The target is a bacterial polymerase beta nucleotidyltransferase domain-containing protein.

Target sequence: MKGSQAKILEKSRPQTSVLDYSREELVALLREKLAAHPDVVQAFLHGSVAGGRAGAWSDLDLIIVARTAEPFIERARAFFNILEIGIPADILVYTPDEFAAMRALTTGFWKGFRENHIQLV

Starting nanobody, numbered sequentially along the chain: QVQLQESGGGLVQAGGSLRLSCAASGRTFEIYIMGWFRQAPGKEREFVAAVNWIRGTTYYADSVKGRFTISRDNAKNTVFLQMNSLKPEDTAVYYCAGTPPGEKGFSPGDFAYWGKGTQVTVSS

Every structure and outcome here is a computer's prediction about the interface, and none is a laboratory measurement.

The first step puts glycine in place of Phe29 and arginine in place of Tyr32, both in the binder's CDR1 loop. The starting design has no reliable docking position, so neither residue has known partners. This variant is predicted to bind the target worse. It also fails to settle, leaving no contacts to explain the result.

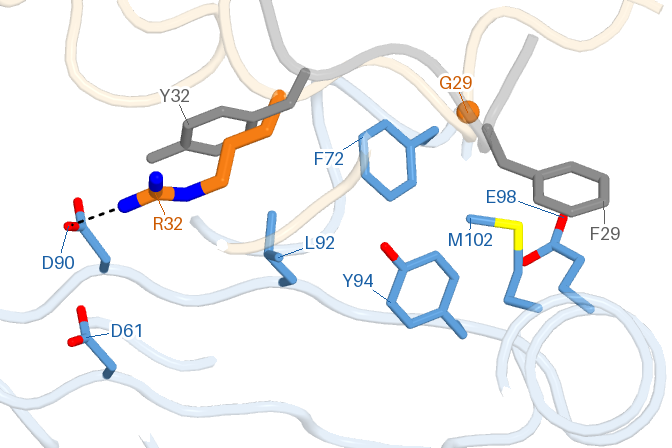
Arg32 and Gly29 near the target's Phe72, Asp90 and Tyr94, with old side chains in gray, new ones in orange and target residues in blue. Only one of the repeated predictions is pictured each time, with dashes for its possible hydrogen bonds; the text follows the consensus of the predictions, so the two can differ.

Next come asparagine in place of Arg27, isoleucine in place of Thr28 and lysine in place of Tyr32, CDR1 residues with no established contacts. This binder should hold the target less tightly than the starting design, still the best so far. Its placement remains uncertain, and no single mutation can be blamed.

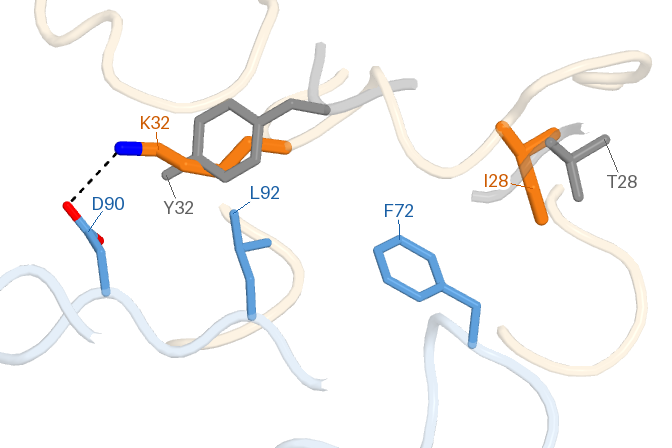
Lys32 and Ile28, shown with the target's Phe72, Asp90 and Leu92.

The third step tries methionine in place of Ile31 in CDR1, plus arginine in place of Pro100 and proline in place of Gly102 in CDR3. Again, the original partners are unknown. The modeled complex is destabilized. Moving a proline could reshape CDR3, but there is no dependable structure to check.

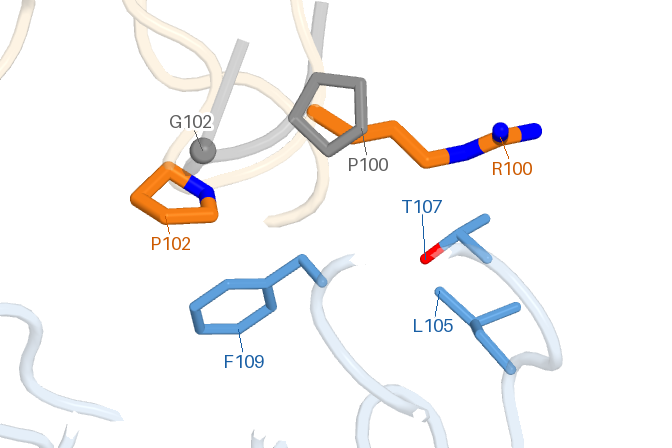
Arg100 and Pro102, shown with the target's Leu105, Thr107 and Phe109.

Still working from the starting design, we get tyrosine in place of Phe29 and leucine in place of Pro100, neither of which has a defined contact. Predicted affinity improves, and both mutations carry forward. A credible complex now appears: Tyr29 rests against the target's Phe72, Tyr94, Glu98 and Met102, while Leu100 grazes its Thr107. The ring may anchor CDR1 on this largely hydrophobic patch, though losing the rigid proline could matter too.

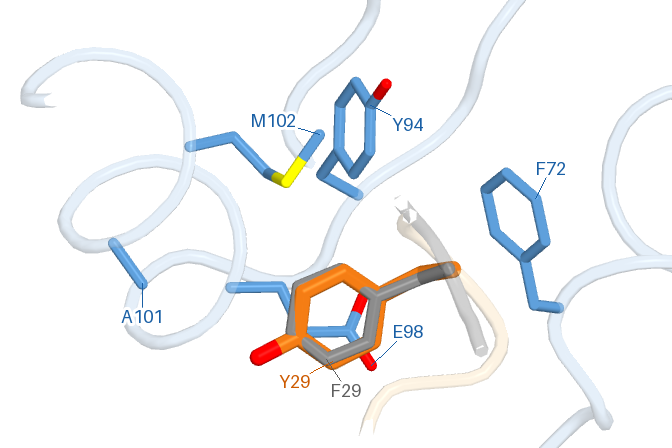
Tyrosine in place of Phe29, shown with the target's Phe72, Tyr94, Glu98 and Met102.

The following step has glutamate in place of Arg27 and isoleucine in place of Leu100. The old residues only brush the target, at Ala101 and Thr107 respectively. The variant is predicted to engage far less strongly than the best design so far. It loses its defined position, which such light contacts hardly explain; either the charge reversal or isoleucine's branching near the backbone could be responsible.

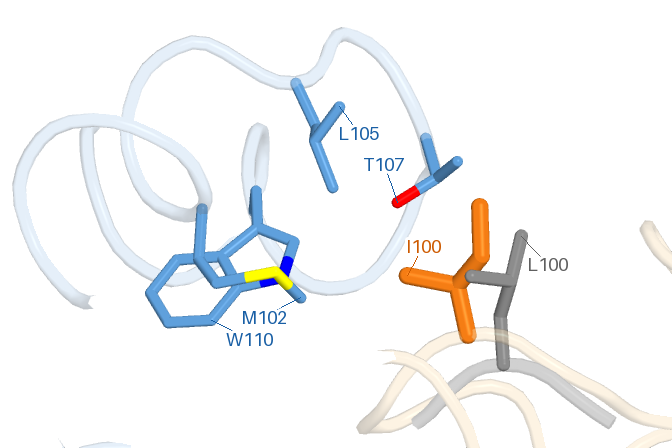
Isoleucine in place of Leu100, shown with the target's Met102, Leu105, Thr107 and Trp110.

Now a single mutation: aspartate in place of Glu30, a CDR1 residue lying against the target's Met102. The variant is expected to bind much worse. No convincing complex remains. The charge is unchanged and the side chain is just one carbon shorter, so this version of the binder may depend on glutamate's reach.

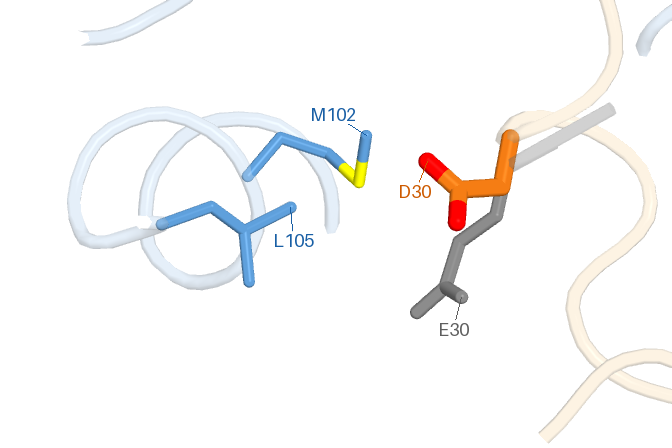
Aspartate in place of Glu30, shown with the target's Met102 and Leu105.

Next are leucine in place of Tyr29 and valine in place of Tyr32. Tyr29 covers the patch around the target's Phe72 and Met102, and Tyr32 hydrogen-bonds to the target's Asp90. This binder should hold on more tightly than the best design so far, and it takes over that role.

The nanobody shifts. Leu29 and Val32 both meet the target's Phe72, with Leu29 also touching Glu98. The binder's Arg27 and Glu30 reach the target's Met102 and Leu105 respectively, and its Arg55 forms a salt bridge with Asp90. In exchange, the binder's Trp53 and Ile54 leave Phe72, and its Asn74 loses a hydrogen bond to the target's Glu74. Together, the smaller side chains probably let CDR1 seat more snugly.

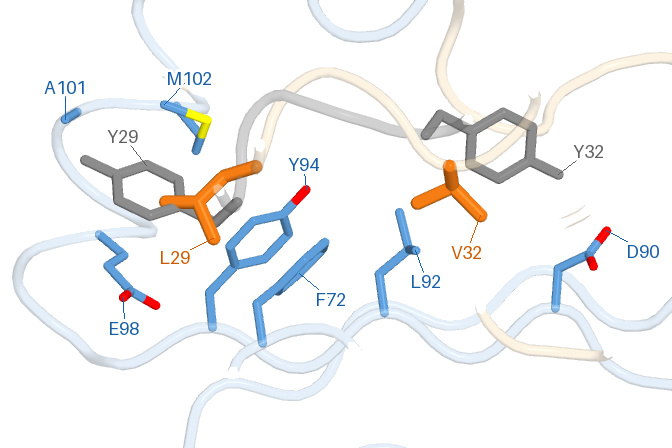
Leu29 and Val32, shown with the target's Phe72, Asp90, Tyr94, Glu98 and Met102.

The eighth step combines tyrosine in place of Asn52 in CDR2, arginine in place of Leu100 and isoleucine in place of Pro101. Asn52 skims the target's Asp90, Leu100 now sits against its Phe109 and Trp110, and Pro101 lies on its Asp90 and Leu92. In the model, the complex is severely destabilized. The binder has no clear placement. Burying a charge at a hydrophobic contact is a plausible cost, though the other mutations may contribute.

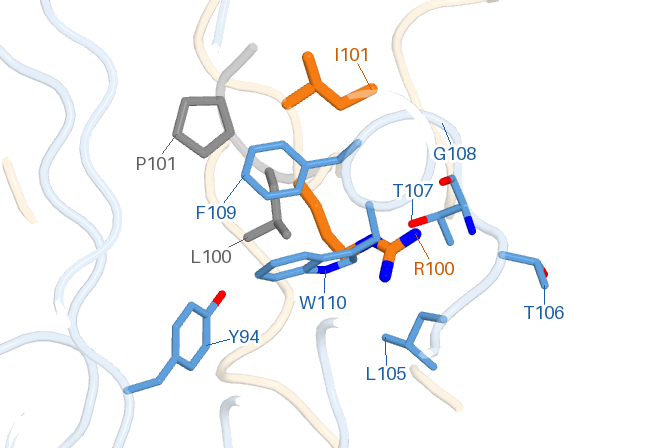
Arg100 and Ile101, with the variant overlaid on the earlier design's pose, near the target's Leu105, Phe109 and Trp110.

Then come aspartate in place of Glu30, phenylalanine in place of Pro101 and serine in place of Gly109 in CDR3. Glu30 touches the target's Met102 and Leu105, Pro101 touches its Asp90 and Leu92, and Gly109 has no lasting partner. Computed affinity worsens.

Asp30 trades Met102 for a hydrogen bond to the target's Trp110, and Phe101 adds the target's Phe109. The backbone of Leu29 also bonds to the target's Tyr94, and Leu100 reaches its Leu92. These gains don't explain the decline, although replacing proline and glycine might disturb the loop's preferred shape.

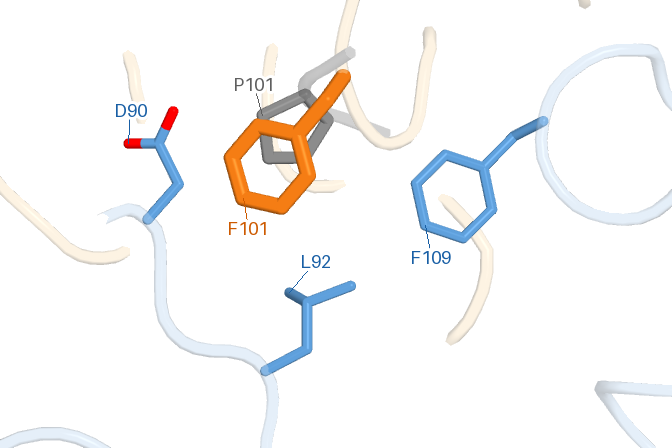
Phenylalanine in place of Pro101, shown with the target's Asp90, Leu92 and Phe109.

The next mutation is arginine in place of Lys104, a CDR3 residue with no persistent target contact. The variant is predicted to engage about as strongly as the best design so far, which stays unchanged. Arg104 just grazes the target's Ser58. Swapping one positive side chain for another at the edge of the interface seems to matter little.

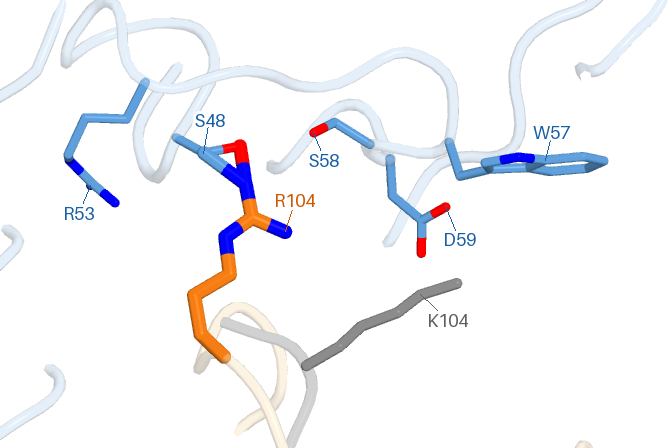
Arginine in place of Lys104, shown with the target's Arg53, Trp57, Ser58 and Asp59.

Another step brings glutamine in place of Arg27, tyrosine in place of Ile54 in CDR2 and valine in place of Pro101. The old residues lean on the target's Met102, its Ile73, and its Asp90 and Leu92, respectively. The variant is predicted to bind far worse. It no longer docks convincingly, and with all three loops altered, the cause cannot be isolated.

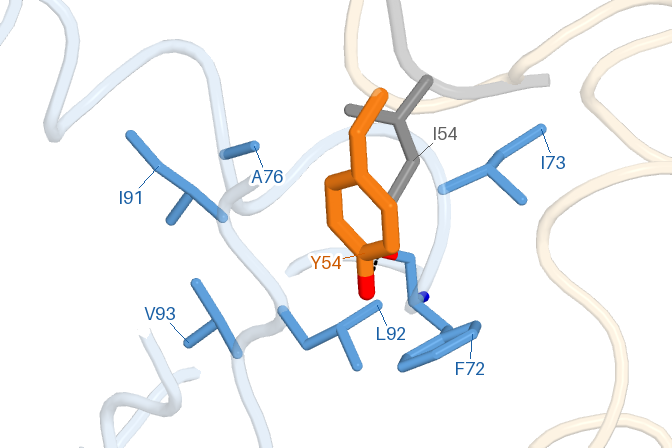
Tyrosine in place of Ile54, shown with the target's Phe72, Ile73 and Ala76.

Back in CDR1, we have tyrosine in place of Leu29 and isoleucine in place of Val32. Both current residues touch the target's Phe72, and Leu29 also meets Glu98. This binder should grip much less tightly than the best design so far.

Tyr29 adds the target's Tyr94 and Met102, and Ile32 adds its Leu92. But the binder's Arg27, Glu30 and Pro101 lose their hold on Met102, Leu105 and Asp90, respectively. The bulkier pair may prop the surfaces apart, gaining local contacts at their neighbors' expense.

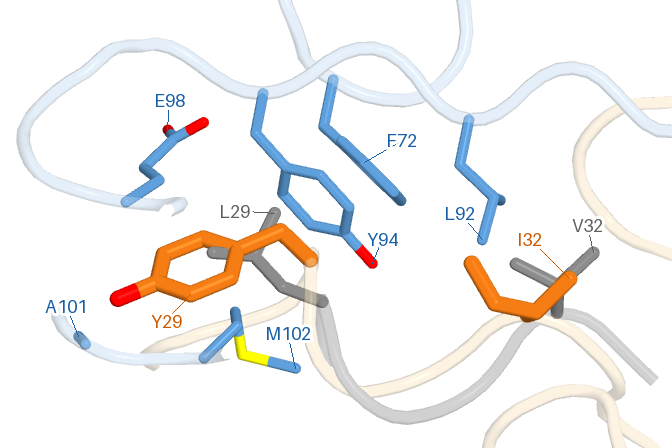
Tyr29 and Ile32, shown with the target's Phe72, Leu92, Tyr94, Glu98 and Met102.

Next, leucine in place of Val32 is paired with tyrosine in place of Ile54. The old side chains rest on the target's Phe72 and Ile73, respectively. The modeled complex is strongly destabilized. No reliable arrangement survives. Both replacements are larger, suggesting crowding against this helix, though neither is tested alone.

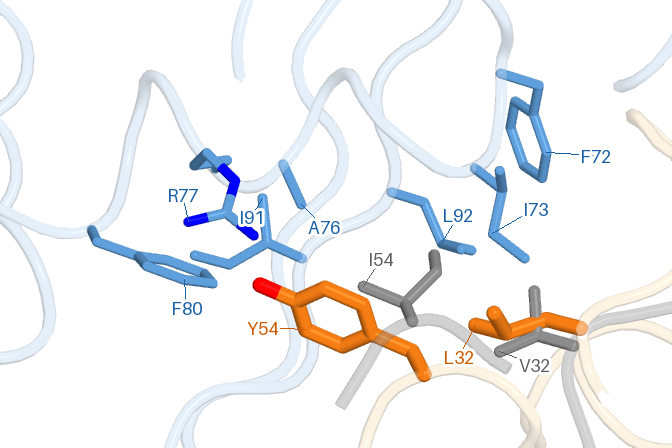
Tyr54 and Leu32, shown with the target's Phe72, Ile73, Ala76 and Leu92.

The fourteenth step is leucine in place of Trp53, a CDR2 residue that presses on the target's Ile73. Predicted affinity rises, and the mutation is kept. Leu53 touches the same partner, so the contacts alone don't explain the gain. A smaller hydrophobic side chain may supply the useful packing while being easier to accommodate.

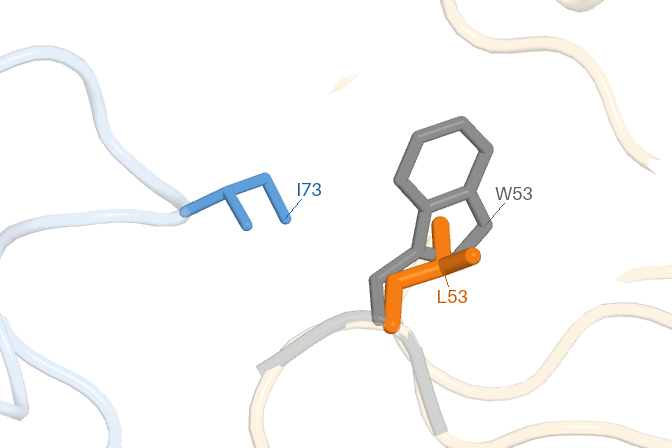
Leucine in place of Trp53, shown with the target's Ile73.

On that design come aspartate in place of Glu30, alanine in place of Gly102 and aspartate in place of Glu103. Glu30 lies against the target's Leu105, Gly102 has no stable partner, and Glu103 in CDR3 forms a salt bridge with the target's Arg53. The variant is expected to engage more strongly than the best design so far, and all three mutations carry forward.

Asp30 touches the target's Met102 and Leu105 and hydrogen-bonds to its Trp110. Asp103 gives up the salt bridge to hydrogen-bond with the side chain and backbone of the target's Ser48, despite the like-charged Asp61 nearby. Ala102 makes no lasting contact, while the binder's Arg27 and Leu100 pick up Leu105 and Leu92, respectively. The new hydrogen bonds may drive the gain, but credit belongs to the set. Asp30 appeared in two poorer variants, so its value seems to depend on its surroundings.

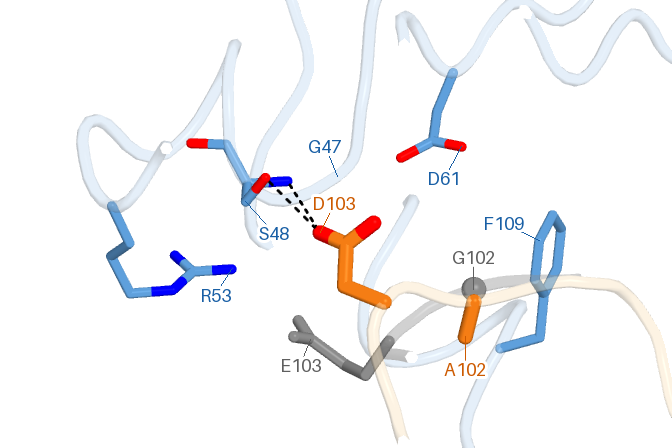
Asp103 and Ala102, shown with the target's Gly47, Ser48, Arg53 and Asp61.

Then we get serine in place of Asp30 and valine in place of Asp103, which hydrogen-bond to the target's Trp110 and Ser48, respectively. The variant is predicted to bind much worse. Ser30 only skims the target's Met102 and Leu105, and Val103 has no steady partner. Losing the hydrogen bonds probably outweighs any relief from repulsion by Asp61, though the two positions' shares are unknown.

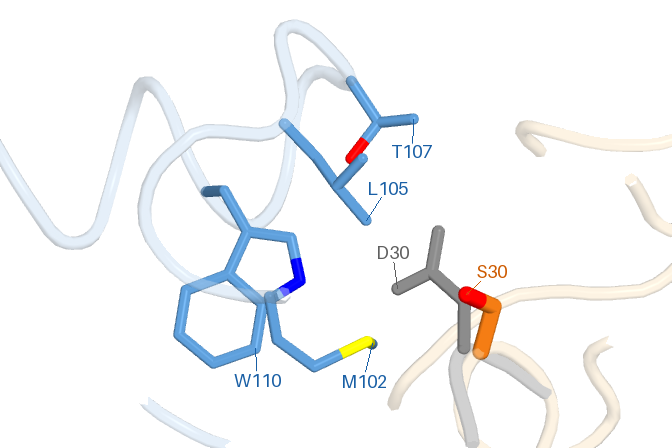
Serine in place of Asp30, shown with the target's Met102, Leu105, Thr107 and Trp110.

The best design overall comes from the fifteenth step. It differs from the start at Leu29, Asp30, Val32, Leu53, Leu100, Ala102 and Asp103, and is predicted to bind far better, with a confidently modeled interface.

Final sequence: QVQLQESGGGLVQAGGSLRLSCAASGRTLDIVIMGWFRQAPGKEREFVAAVNLIRGTTYYADSVKGRFTISRDNAKNTVFLQMNSLKPEDTAVYYCAGTLPADKGFSPGDFAYWGKGTQVTVSS

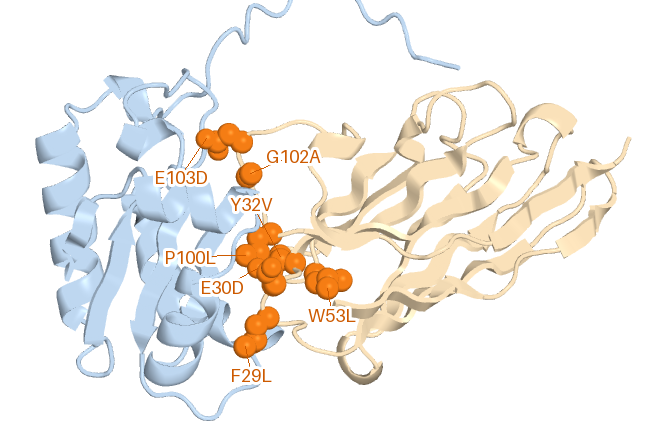
The whole final complex, with the target in pale blue, the binder in pale orange and side chains that differ from the start as orange spheres.

For this target, the predictions favor compact hydrophobic side chains along the helix carrying Phe72 and Ile73: the binder's Leu29 and Val32 against the first, and Leu53 and Ile54 against the second. In CDR3, they favor Leu100 against the target's Leu92, Phe109 and Trp110, with Pro101 on Asp90 and Leu92. The binder's Arg27 rests on the target's Met102 and Leu105, and its Ala112 and Tyr113 on Thr107.

Around this core, the predictions favor short hydrogen-bond acceptors, with Asp30 facing the target's Trp110 and Asp103 facing its Ser48, although Asp30 helps only as part of a combination. The binder's Arg55, never varied, supplies a positive charge for the target's Asp59 and Asp90.

The changes to avoid, judged mostly from combined mutations, are added bulk at binder positions 29, 32 and 54 once CDR1 is seated, a charge at 100, replacing Arg27 or Pro101, and removing both aspartates. Extra contacts alone are a poor guide: the predictions favor side chains that fit while letting their neighbors reach the target too.